A binder for this site faces a mixed chemical problem. The target, a J domain-containing protein from Verrucomicrobiales, presents helices and an adjoining loop on which aromatic and aliphatic side chains lie among charged and amide groups. Covering the oily parts means also accommodating polar neighbors that would otherwise be in water.

Target sequence: MANGQDYFSVLGLERRVDLDLGNLQQSYDRRCREVHPDNGGAREDFEVVREAFFTLQSPARRLRHWLETSGIEGTNRGSVPALVADRFEEINSLLQDSETVAQRHRNAQSALVRSMAEAEGLTLQGRLADVREEVAEAAGKLVSRFGNFDRLGPARVAEEAGETVRALTFLEKWEEQLRTAWARAGCW

Starting binder, a 63-residue minibinder: MEEFIEDFFKAFNELMKEMIENPEKFDAEIIDEAFDLRTEVIEDGEESALSDLEELFEEFLKR

Computed backbone of the complex, before any changes:
């Protein structure tokens, strides 16, 4: 693990949190070729390039890395977004319902019970899709702040950026779980 | 197994409520850890995840 590494430098990118994902992908592909063992690269260098890519690919982890490598650590001040504070019980209940239906499907002792679980899953799939869209919209609004963070600099935006890291971490984790539940319901 | 899963989600929701009500006491790492434990329950049926979550909750409360 590359402790203290500046992942923007690892990929030959400017330190900008408002990052073009196409440029990120291109830099990753180039760096992978440069450090590949077949081209004389060390395995540790290849692993650092991969860690940099996966870190910078996530808006939450990119913003956290941007703050940490600027000497700004561990701020947890500020509120959580309204979607998180107002909707977390509903979203978590939806994910719990999805797991319950998946268990009924796995444990079904008859084709009838299995078919009923599949029908419930399709209903949940629609609800999951709606919530996924809301989560994506909330995350997009937070990511839209990144241009201003770059313009003002980490010292001036530390509190707002730290708040944004926390919010995006919730939203990204929810998207991962909602996507998995949505895909599972579609594959029965 | 259903009772274990219900207990996990109940504890998870209680921890999230505490984090939302006390934002100064947590960081992104706690959020990551809590969600990783939920993934272990959802994908693997890992019963030890409940006790791990309870330990995480106790650590959070000490902050």
């Amino acid at each position: 693990m590359a402790n203290g590494q500046d992942y923007f430098s690892v990929l030959g990118l400017e330190r900008r949190v408002d990052l073009d994902l196409g440029n990120l992908q291109q830099s990753y592909d180039r760096r992978c070729r440069e450090v590949h063992p077949d081209n004389g690269g060390a395995r540790e260098d290849f692993e650092v390039v991969r860690e940099a890519f996966f870190t910078l690919q996530s808006p939450a982890r990119r913003l956290r890395h941007w703050l940490e490598t600027s000497g700004i650590e561990g701020t947890n001040r500020g509120s959580v977004p309204a979607l998180v504070a107002d909707r977390f019980e509903e979203i978590n209940s939806l994910l719990q319902d999805s797991e319950t239906v998946a268990q009924r499907h796995r444990n079904a002792q008859s084709a009838l019970v299995r078919s009923m679980a599949e029908a419930e899953g399709l209903t949940l799939q629609g609800r999951l899709a709606d919530v996924r869209e809301e989560v994506a919209e909330a995350a997009g609004k937070l990511v839209s702040r990144f241009g201003n963070f770059d313009r003002l600099g980490p010292a001036r935006v530390a509190e707002e950026a730290g708040e944004t890291v926390r919010a995006l971490t919730f939203l990204e984790k929810w998207e991962e779980q909602l996507r998995t539940a949505w895909a599972r319901a579609g594959c029965w | 197994m259903e009772e274990f899963i219900e207990d996990f989600f109940k504890a998870f929701n209680e921890l999230m409520k505490e984090m939302i009500e006390n934002p100064e006491k947590f960081d992104a790492e706690i959020i990551d850890e809590a969600f990783d434990l939920r993934t272990e329950v959802i994908e693997d049926g890992e019963e030890s995840a409940l006790s791990d979550l309870e330990e995480l909750f106790e650590e959070f409360l000490k902050r």

All structures here are models, and every effect on binding is a computed estimate that no experiment has tested. Each step changes the running best, initially the starting binder, and is compared with it. Changed residues always belong to the binder.

## Step 1: F9M and F12R

In helix 1, F9 packs against target L95 and Q96, while F12 grazes target N92. Together the changes are predicted to be strongly deleterious, and both are dropped. The variant has no reliable docked arrangement from which to read contacts. Losing these rings may weaken both the interface and the binder's own packing.

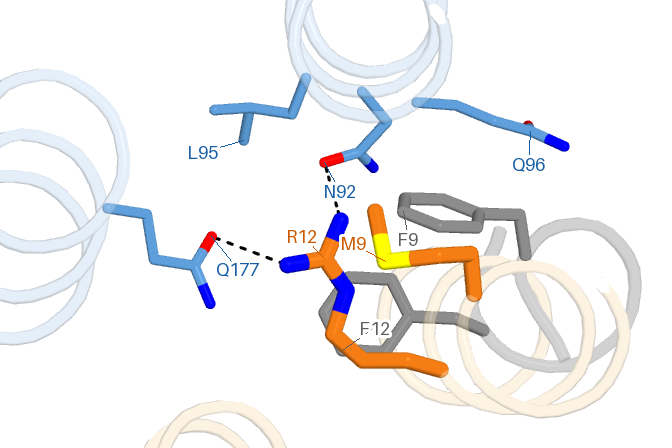
F9M and F12R near target N92, L95, Q96 and Q177, with old side chains gray, new ones orange and target residues blue. These views use one predicted model apiece and draw its polar contacts as dashes; the discussion ignores those that don't recur across predictions.

## Step 2: E2D, N13Y and A28V

In helix 1, E2 brushes target Q103 and N13 hydrogen-bonds to target N92; in helix 2, A28 rests on target T169. Predicted binding is greatly improved, and this variant becomes the running best.

Y13 packs on target F88 and E89 and hydrogen-bonds to E89. V28 covers target R166 as well as T169, D2 remains marginal, and binder E29 gains a salt bridge to target R64. Tyrosine plausibly suits this mixed patch by offering both a ring and a hydroxyl, while valine adds nonpolar surface, but their contributions cannot be separated.

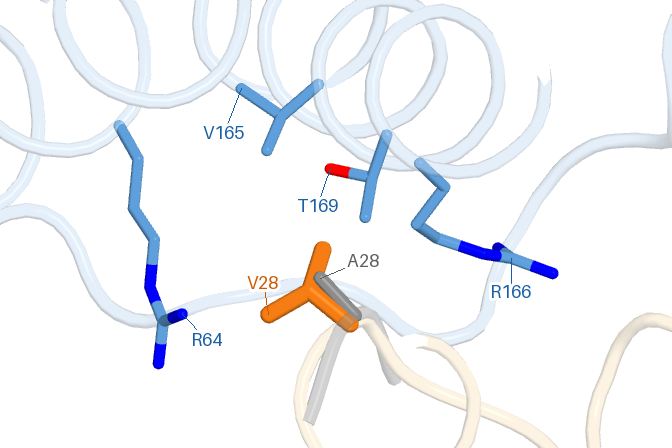
A28V beside target R64, V165, R166 and T169.

## Step 3: D2L, E24R and D32L

D2 lies at the edge of target Q103, loop residue E24 has no persistent contact, and D32 in helix 2 packs and forms a salt bridge with target K173. The set is predicted to be deleterious and is discarded.

The binder docks differently. R24 hydrogen-bonds to the target V80 backbone and packs on A82 and A85, L32 lies against target T169, F170 and K173, and L2 makes no lasting contact. The added packing may not repay the lost charge pair.

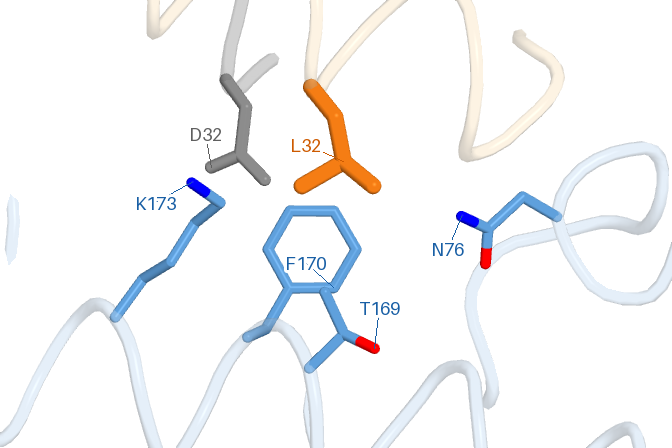
D32L with target N76, T169, F170 and K173, the old binder superposed on the new pose.

## Step 4: F9T and T39N

F9 now rests on target Q96 and E99, and T39 in helix 2 hydrogen-bonds to target Q177. Predicted binding is sharply reduced, so the running best stands.

N39 keeps the hydrogen bond, but T9 reaches only Q96. Binder Y13 gains target N92, while F35 loses target F170 and D36 its salt bridge to target K173. Threonine, small and β-branched, probably replaces a helical phenylalanine poorly, though N39 may share the cost.

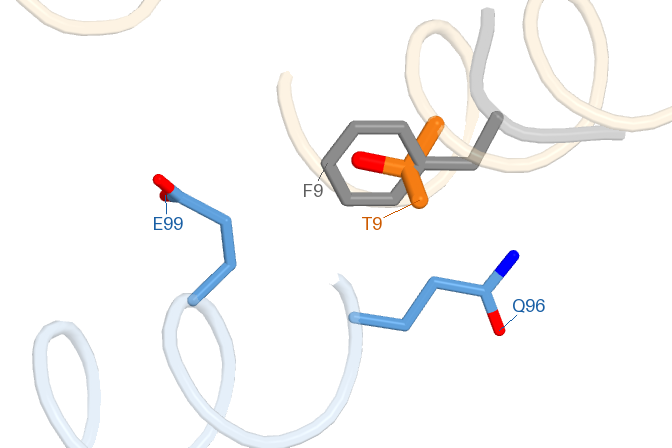
F9T beside target Q96 and E99.

## Step 5: P23T, E24H and F35N

In the loop, P23 touches target S79 and E24 has no regular partner. F35, in helix 2, packs against target F170, K173, W174 and Q177. These changes are predicted to be highly deleterious and are not kept.

T23 and H24 behave like their predecessors. N35 touches K173 and hydrogen-bonds to Q177 but leaves both target aromatics, and binder M16 also loses target F170. A small amide likely cannot fill this largely nonpolar site.

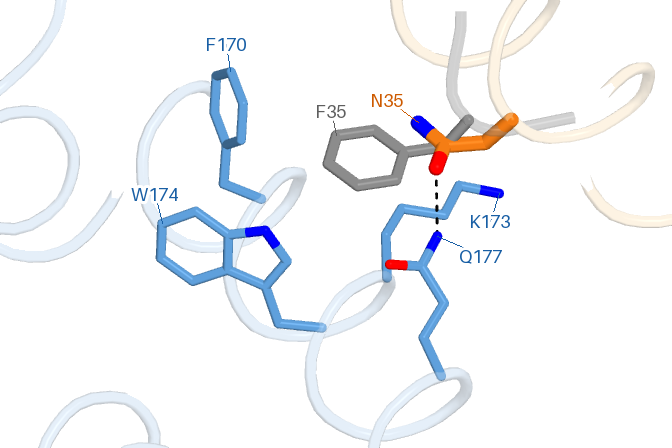
F35N among target F170, K173, W174 and Q177.

## Step 6: M1Q and F35D

The terminal M1 lies on target T100, and F35 occupies its site by target F170 and W174. Predicted binding is again much reduced, and the pair is dropped. No dependable complex emerges. Burying a carboxylate against aromatic rings would be costly, even with target K173 nearby, so F35D is the likelier cause.

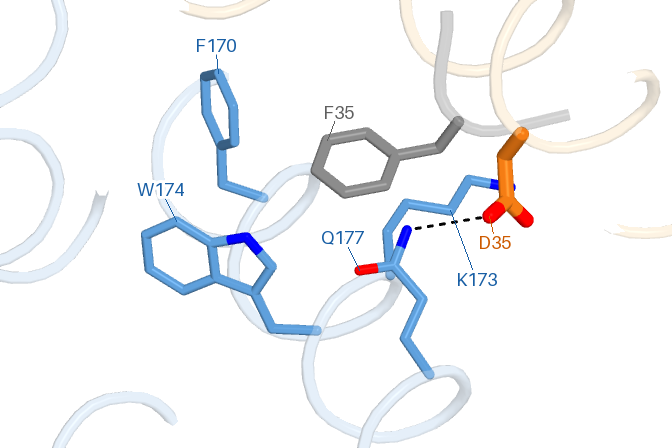
F35D with target F170, K173, W174 and Q177.

## Step 7: K17R, D32E and F35K

K17 in helix 1 skims target F88, D32 pairs with target K173, and F35 packs between that lysine and the target aromatics. The combination is predicted to be severely deleterious and is rejected.

Docking is too uncertain to assign contacts. The first two changes preserve charge, whereas F35K would put a positive group beside K173. Opposite charges at position 35 both accompany large losses, suggesting that the site needs nonpolar bulk.

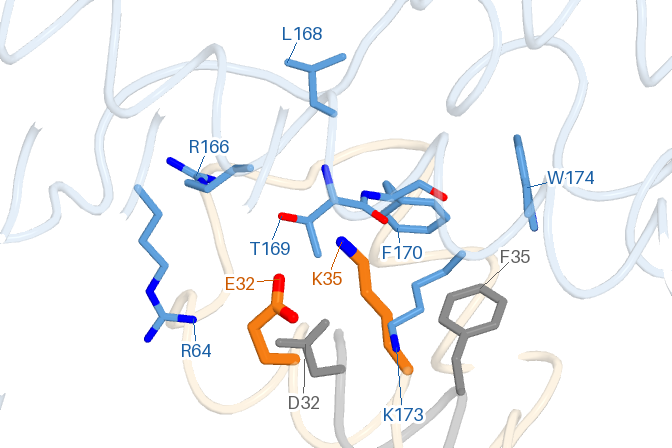
F35K and D32E, with the variant superposed on the earlier pose, near target R64, R166, L168, T169, F170, K173 and W174.

## Step 8: I31P and D36W

Within helix 2, I31 packs on target F170 and D36 forms a salt bridge with target K173. Predicted binding is heavily reduced, and neither change is retained. The model finds no convincing placement. Proline lacks the backbone NH that a helix uses, and tryptophan removes a charge partner; either could be responsible.

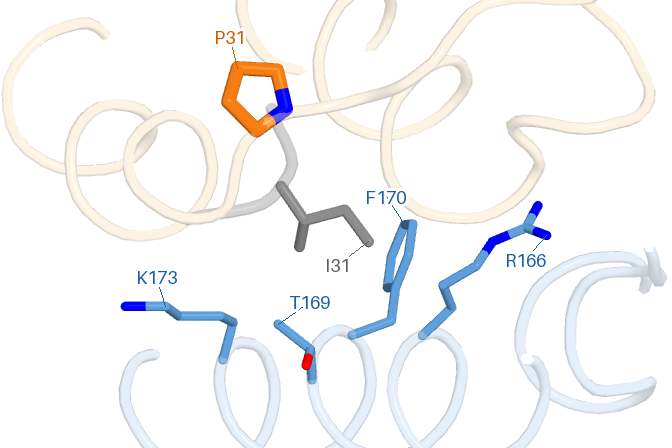
I31P, with the variant superposed on the earlier pose, beside target R166, T169, F170 and K173.

## Step 9: F12E, F26Y and R38K

F12 only grazes target N92, and loop residue F26 packs on target V80 and R166. R38 in helix 2 lies against target L95 and Q177, hydrogen-bonding to the latter. The set is predicted to be strongly deleterious, leaving the running best in place.

E12 and K38 make no stable target contact, Y26 merely brushes target N76 and R77, and binder T39 loses its bond to Q177. Lysine keeps the charge but lacks arginine's broad hydrogen-bonding group. A hydroxyl at 26 or an acid at 12 could also disturb packing.

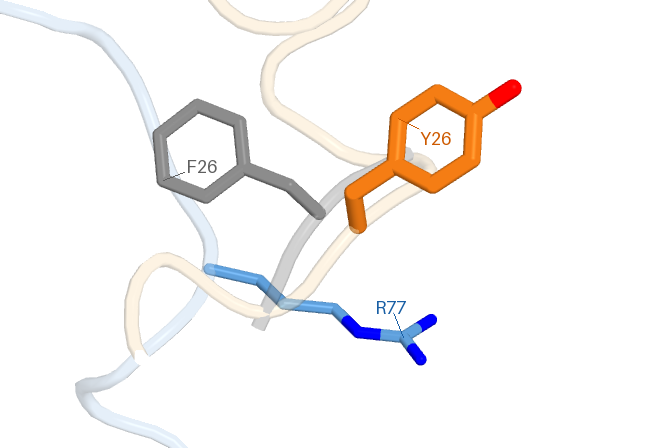
F26Y near target R77, the old binder superposed on the new pose.

## Step 10: I20F and I42Y

I20 in helix 1 sits on target V80, A85 and F88, while I42 in helix 2 touches target E99. Predicted binding is reduced, and both isoleucines stay.

F20 additionally reaches target F170, and Y42 adds target T180 and R184, but binder T39 loses its hydrogen bond to target Q177. The bigger rings may disturb the seating of the helices despite touching more of the target.

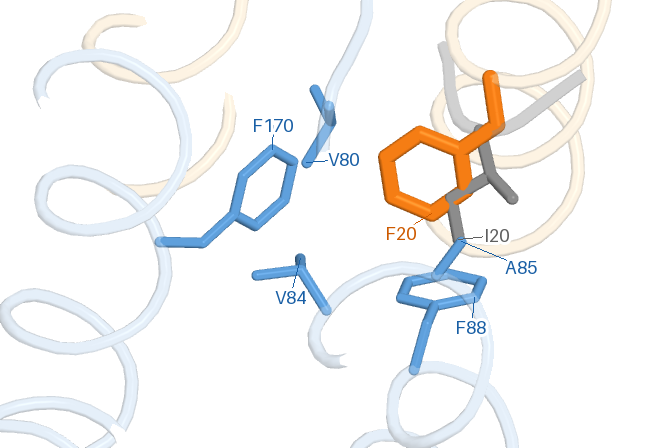
I20F against target V80, V84, A85, F88 and F170.

## Step 11: F26W and E29D

F26 packs on target V80 and R166, and E29 in helix 2 forms a salt bridge with target R64. The pair is predicted to be beneficial and joins the running best.

W26 extends its packing to target G78, S79 and F170 and hydrogen-bonds to the G78 backbone. D29 preserves the salt bridge, and binder D27 now touches target N76. The indole may fit the target loop well, or the shorter acid may hold its partner with less flexibility; this step cannot distinguish them.

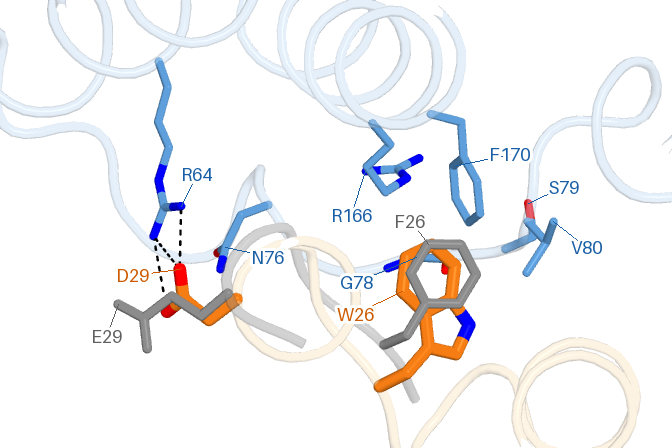
F26W and E29D with target R64, N76, G78, S79, V80, R166 and F170.

## Step 12: D2N, F9S and D29S

D2 now packs on target Q103, F9 spans target L95, Q96 and E99, and D29 pairs with target R64. Predicted binding is far lower, so the changes are discarded.

N2 and S9 keep only faint contact with Q103 and Q96, respectively, and S29 loses the salt bridge. Binder I5, I20 and I42 also shed contacts. Removing a ring and a charge pair together probably loosens the whole interface.

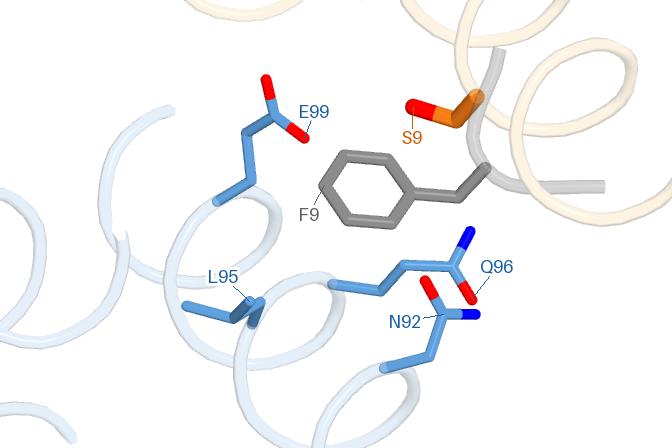
F9S near target N92, L95, Q96 and E99.

## Step 13: E6K and W26F

E6 in helix 1 just reaches target Q96. W26 hydrogen-bonds to the target G78 backbone and packs along G78, S79, V80, R166 and F170. Predicted binding is improved, making this the running best, with D29 still in place.

K6 remains peripheral, and F26 keeps V80, R166 and F170. Binder D27 gains a hydrogen bond to target N76 but loses a salt bridge to target R77. These contacts do not explain the gain. Lysine might complement nearby target acids or ease repulsion within the acidic binder. Either way, tryptophan appears dispensable.

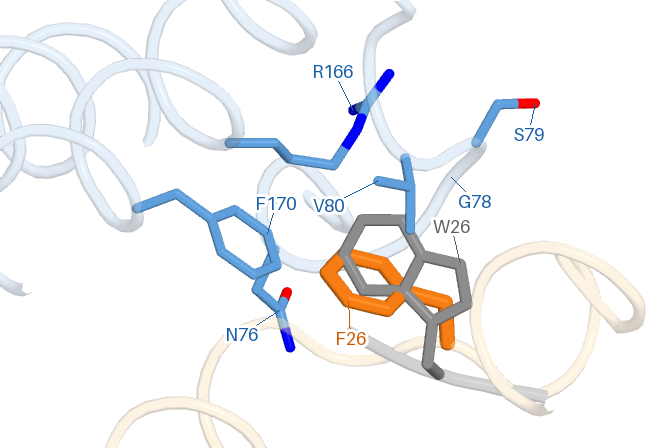
W26F beside target N76, G78, S79, V80, R166 and F170.

## Step 14: D2E and V41T

D2 makes a backbone hydrogen bond with target Q103, and V41 in helix 2 grazes target E99. The changes are predicted to be deleterious and are dropped.

E2 packs on Q103 without that bond, and T41 has no lasting contact. Binder I5 loses Q103, F9 loses target N92, and binder R63 approaches the like-charged target R77, although D27 regains its salt bridge there. A shift in helix 1 may account for the loss.

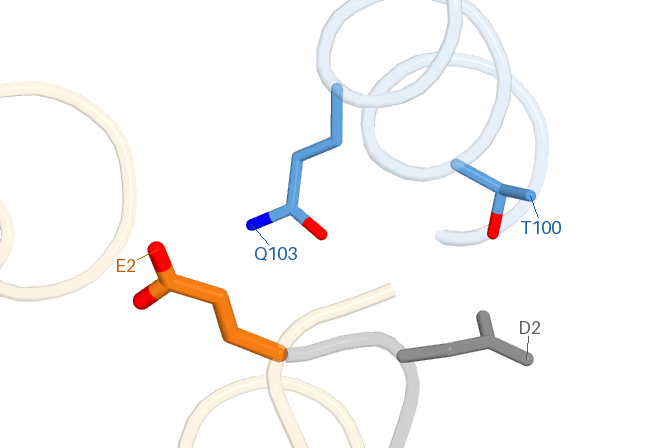
D2E near target T100 and Q103.

## Step 15: D32E, T39N and I42Y

D32 forms a salt bridge with target K173, and T39 hydrogen-bonds to target Q177. I42 packs on target E99, Q177 and T180, with a backbone hydrogen bond to R184. Predicted binding is greatly reduced, and the set is rejected.

E32 touches K173 without the salt bridge, N39 only skims target E176 and Q177, and Y42 retains just packing on E99 and R184. Longer side chains plausibly spoil the spacing of the polar contacts along helix 2.

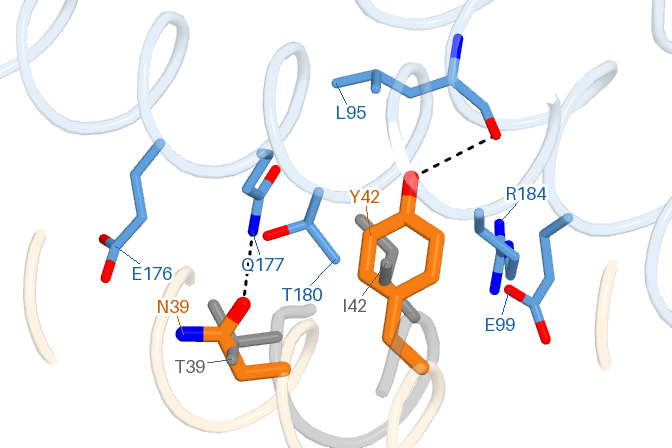
I42Y and T39N with target L95, E99, E176, Q177, T180 and R184.

## Step 16: K6R and I31V

K6 is in marginal contact with target Q96, and I31 packs on target F170. The pair is predicted to be markedly deleterious and is not kept.

The binder adopts a different pose, with V31 on target F88 and F170 and R6 lacking a persistent contact. Shortening isoleucine may let the helices settle differently, but the contacts do not explain so large a loss.

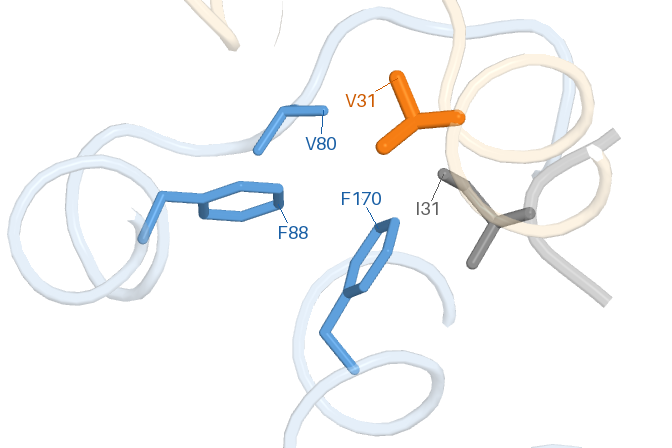
I31V among target V80, F88 and F170.

## The resulting design

The best design overall comes from step 13 and carries E2D, E6K, N13Y, A28V and E29D. Its interface is modeled with confidence, and predicted binding is greatly improved over the start.

Final sequence: MDEFIKDFFKAFYELMKEMIENPEKFDVDIIDEAFDLRTEVIEDGEESALSDLEELFEEFLKR

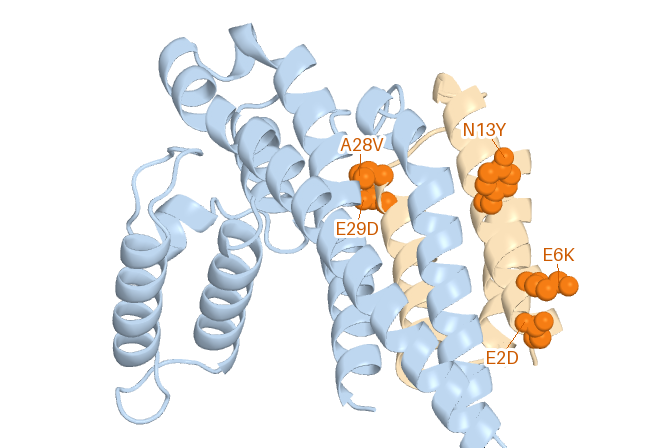
The whole final complex, with the target pale blue, the binder pale orange and side chains differing from the start as orange spheres.

## What this target wants

Because every step combines changes, preferences at single positions are inferences. The predictions favor a nonpolar center: binder F35 against target F170 and W174, with M16, I20, F26 and I31 covering the patch formed by target V80, F88 and F170. Along helix 1 they favor F9 across target L95, Q96 and E99, and Y13 at target F88 and E89. Position 26 accommodates phenylalanine or tryptophan, and valine at 28 sits well on target T169.

Around that center, the models favor short acids, with D29 facing target R64 and D32 and D36 facing target K173. Binder R38 and T39 supply hydrogen bonds to target Q177, with I42 packed alongside.

The predictions argue against small or polar replacements for F9 and F35, charges at position 12, proline within helix 2, and larger rings at 20 and 42. Even conservative changes appear in poorly scoring sets, and extra contacts alone do not ensure better predicted binding.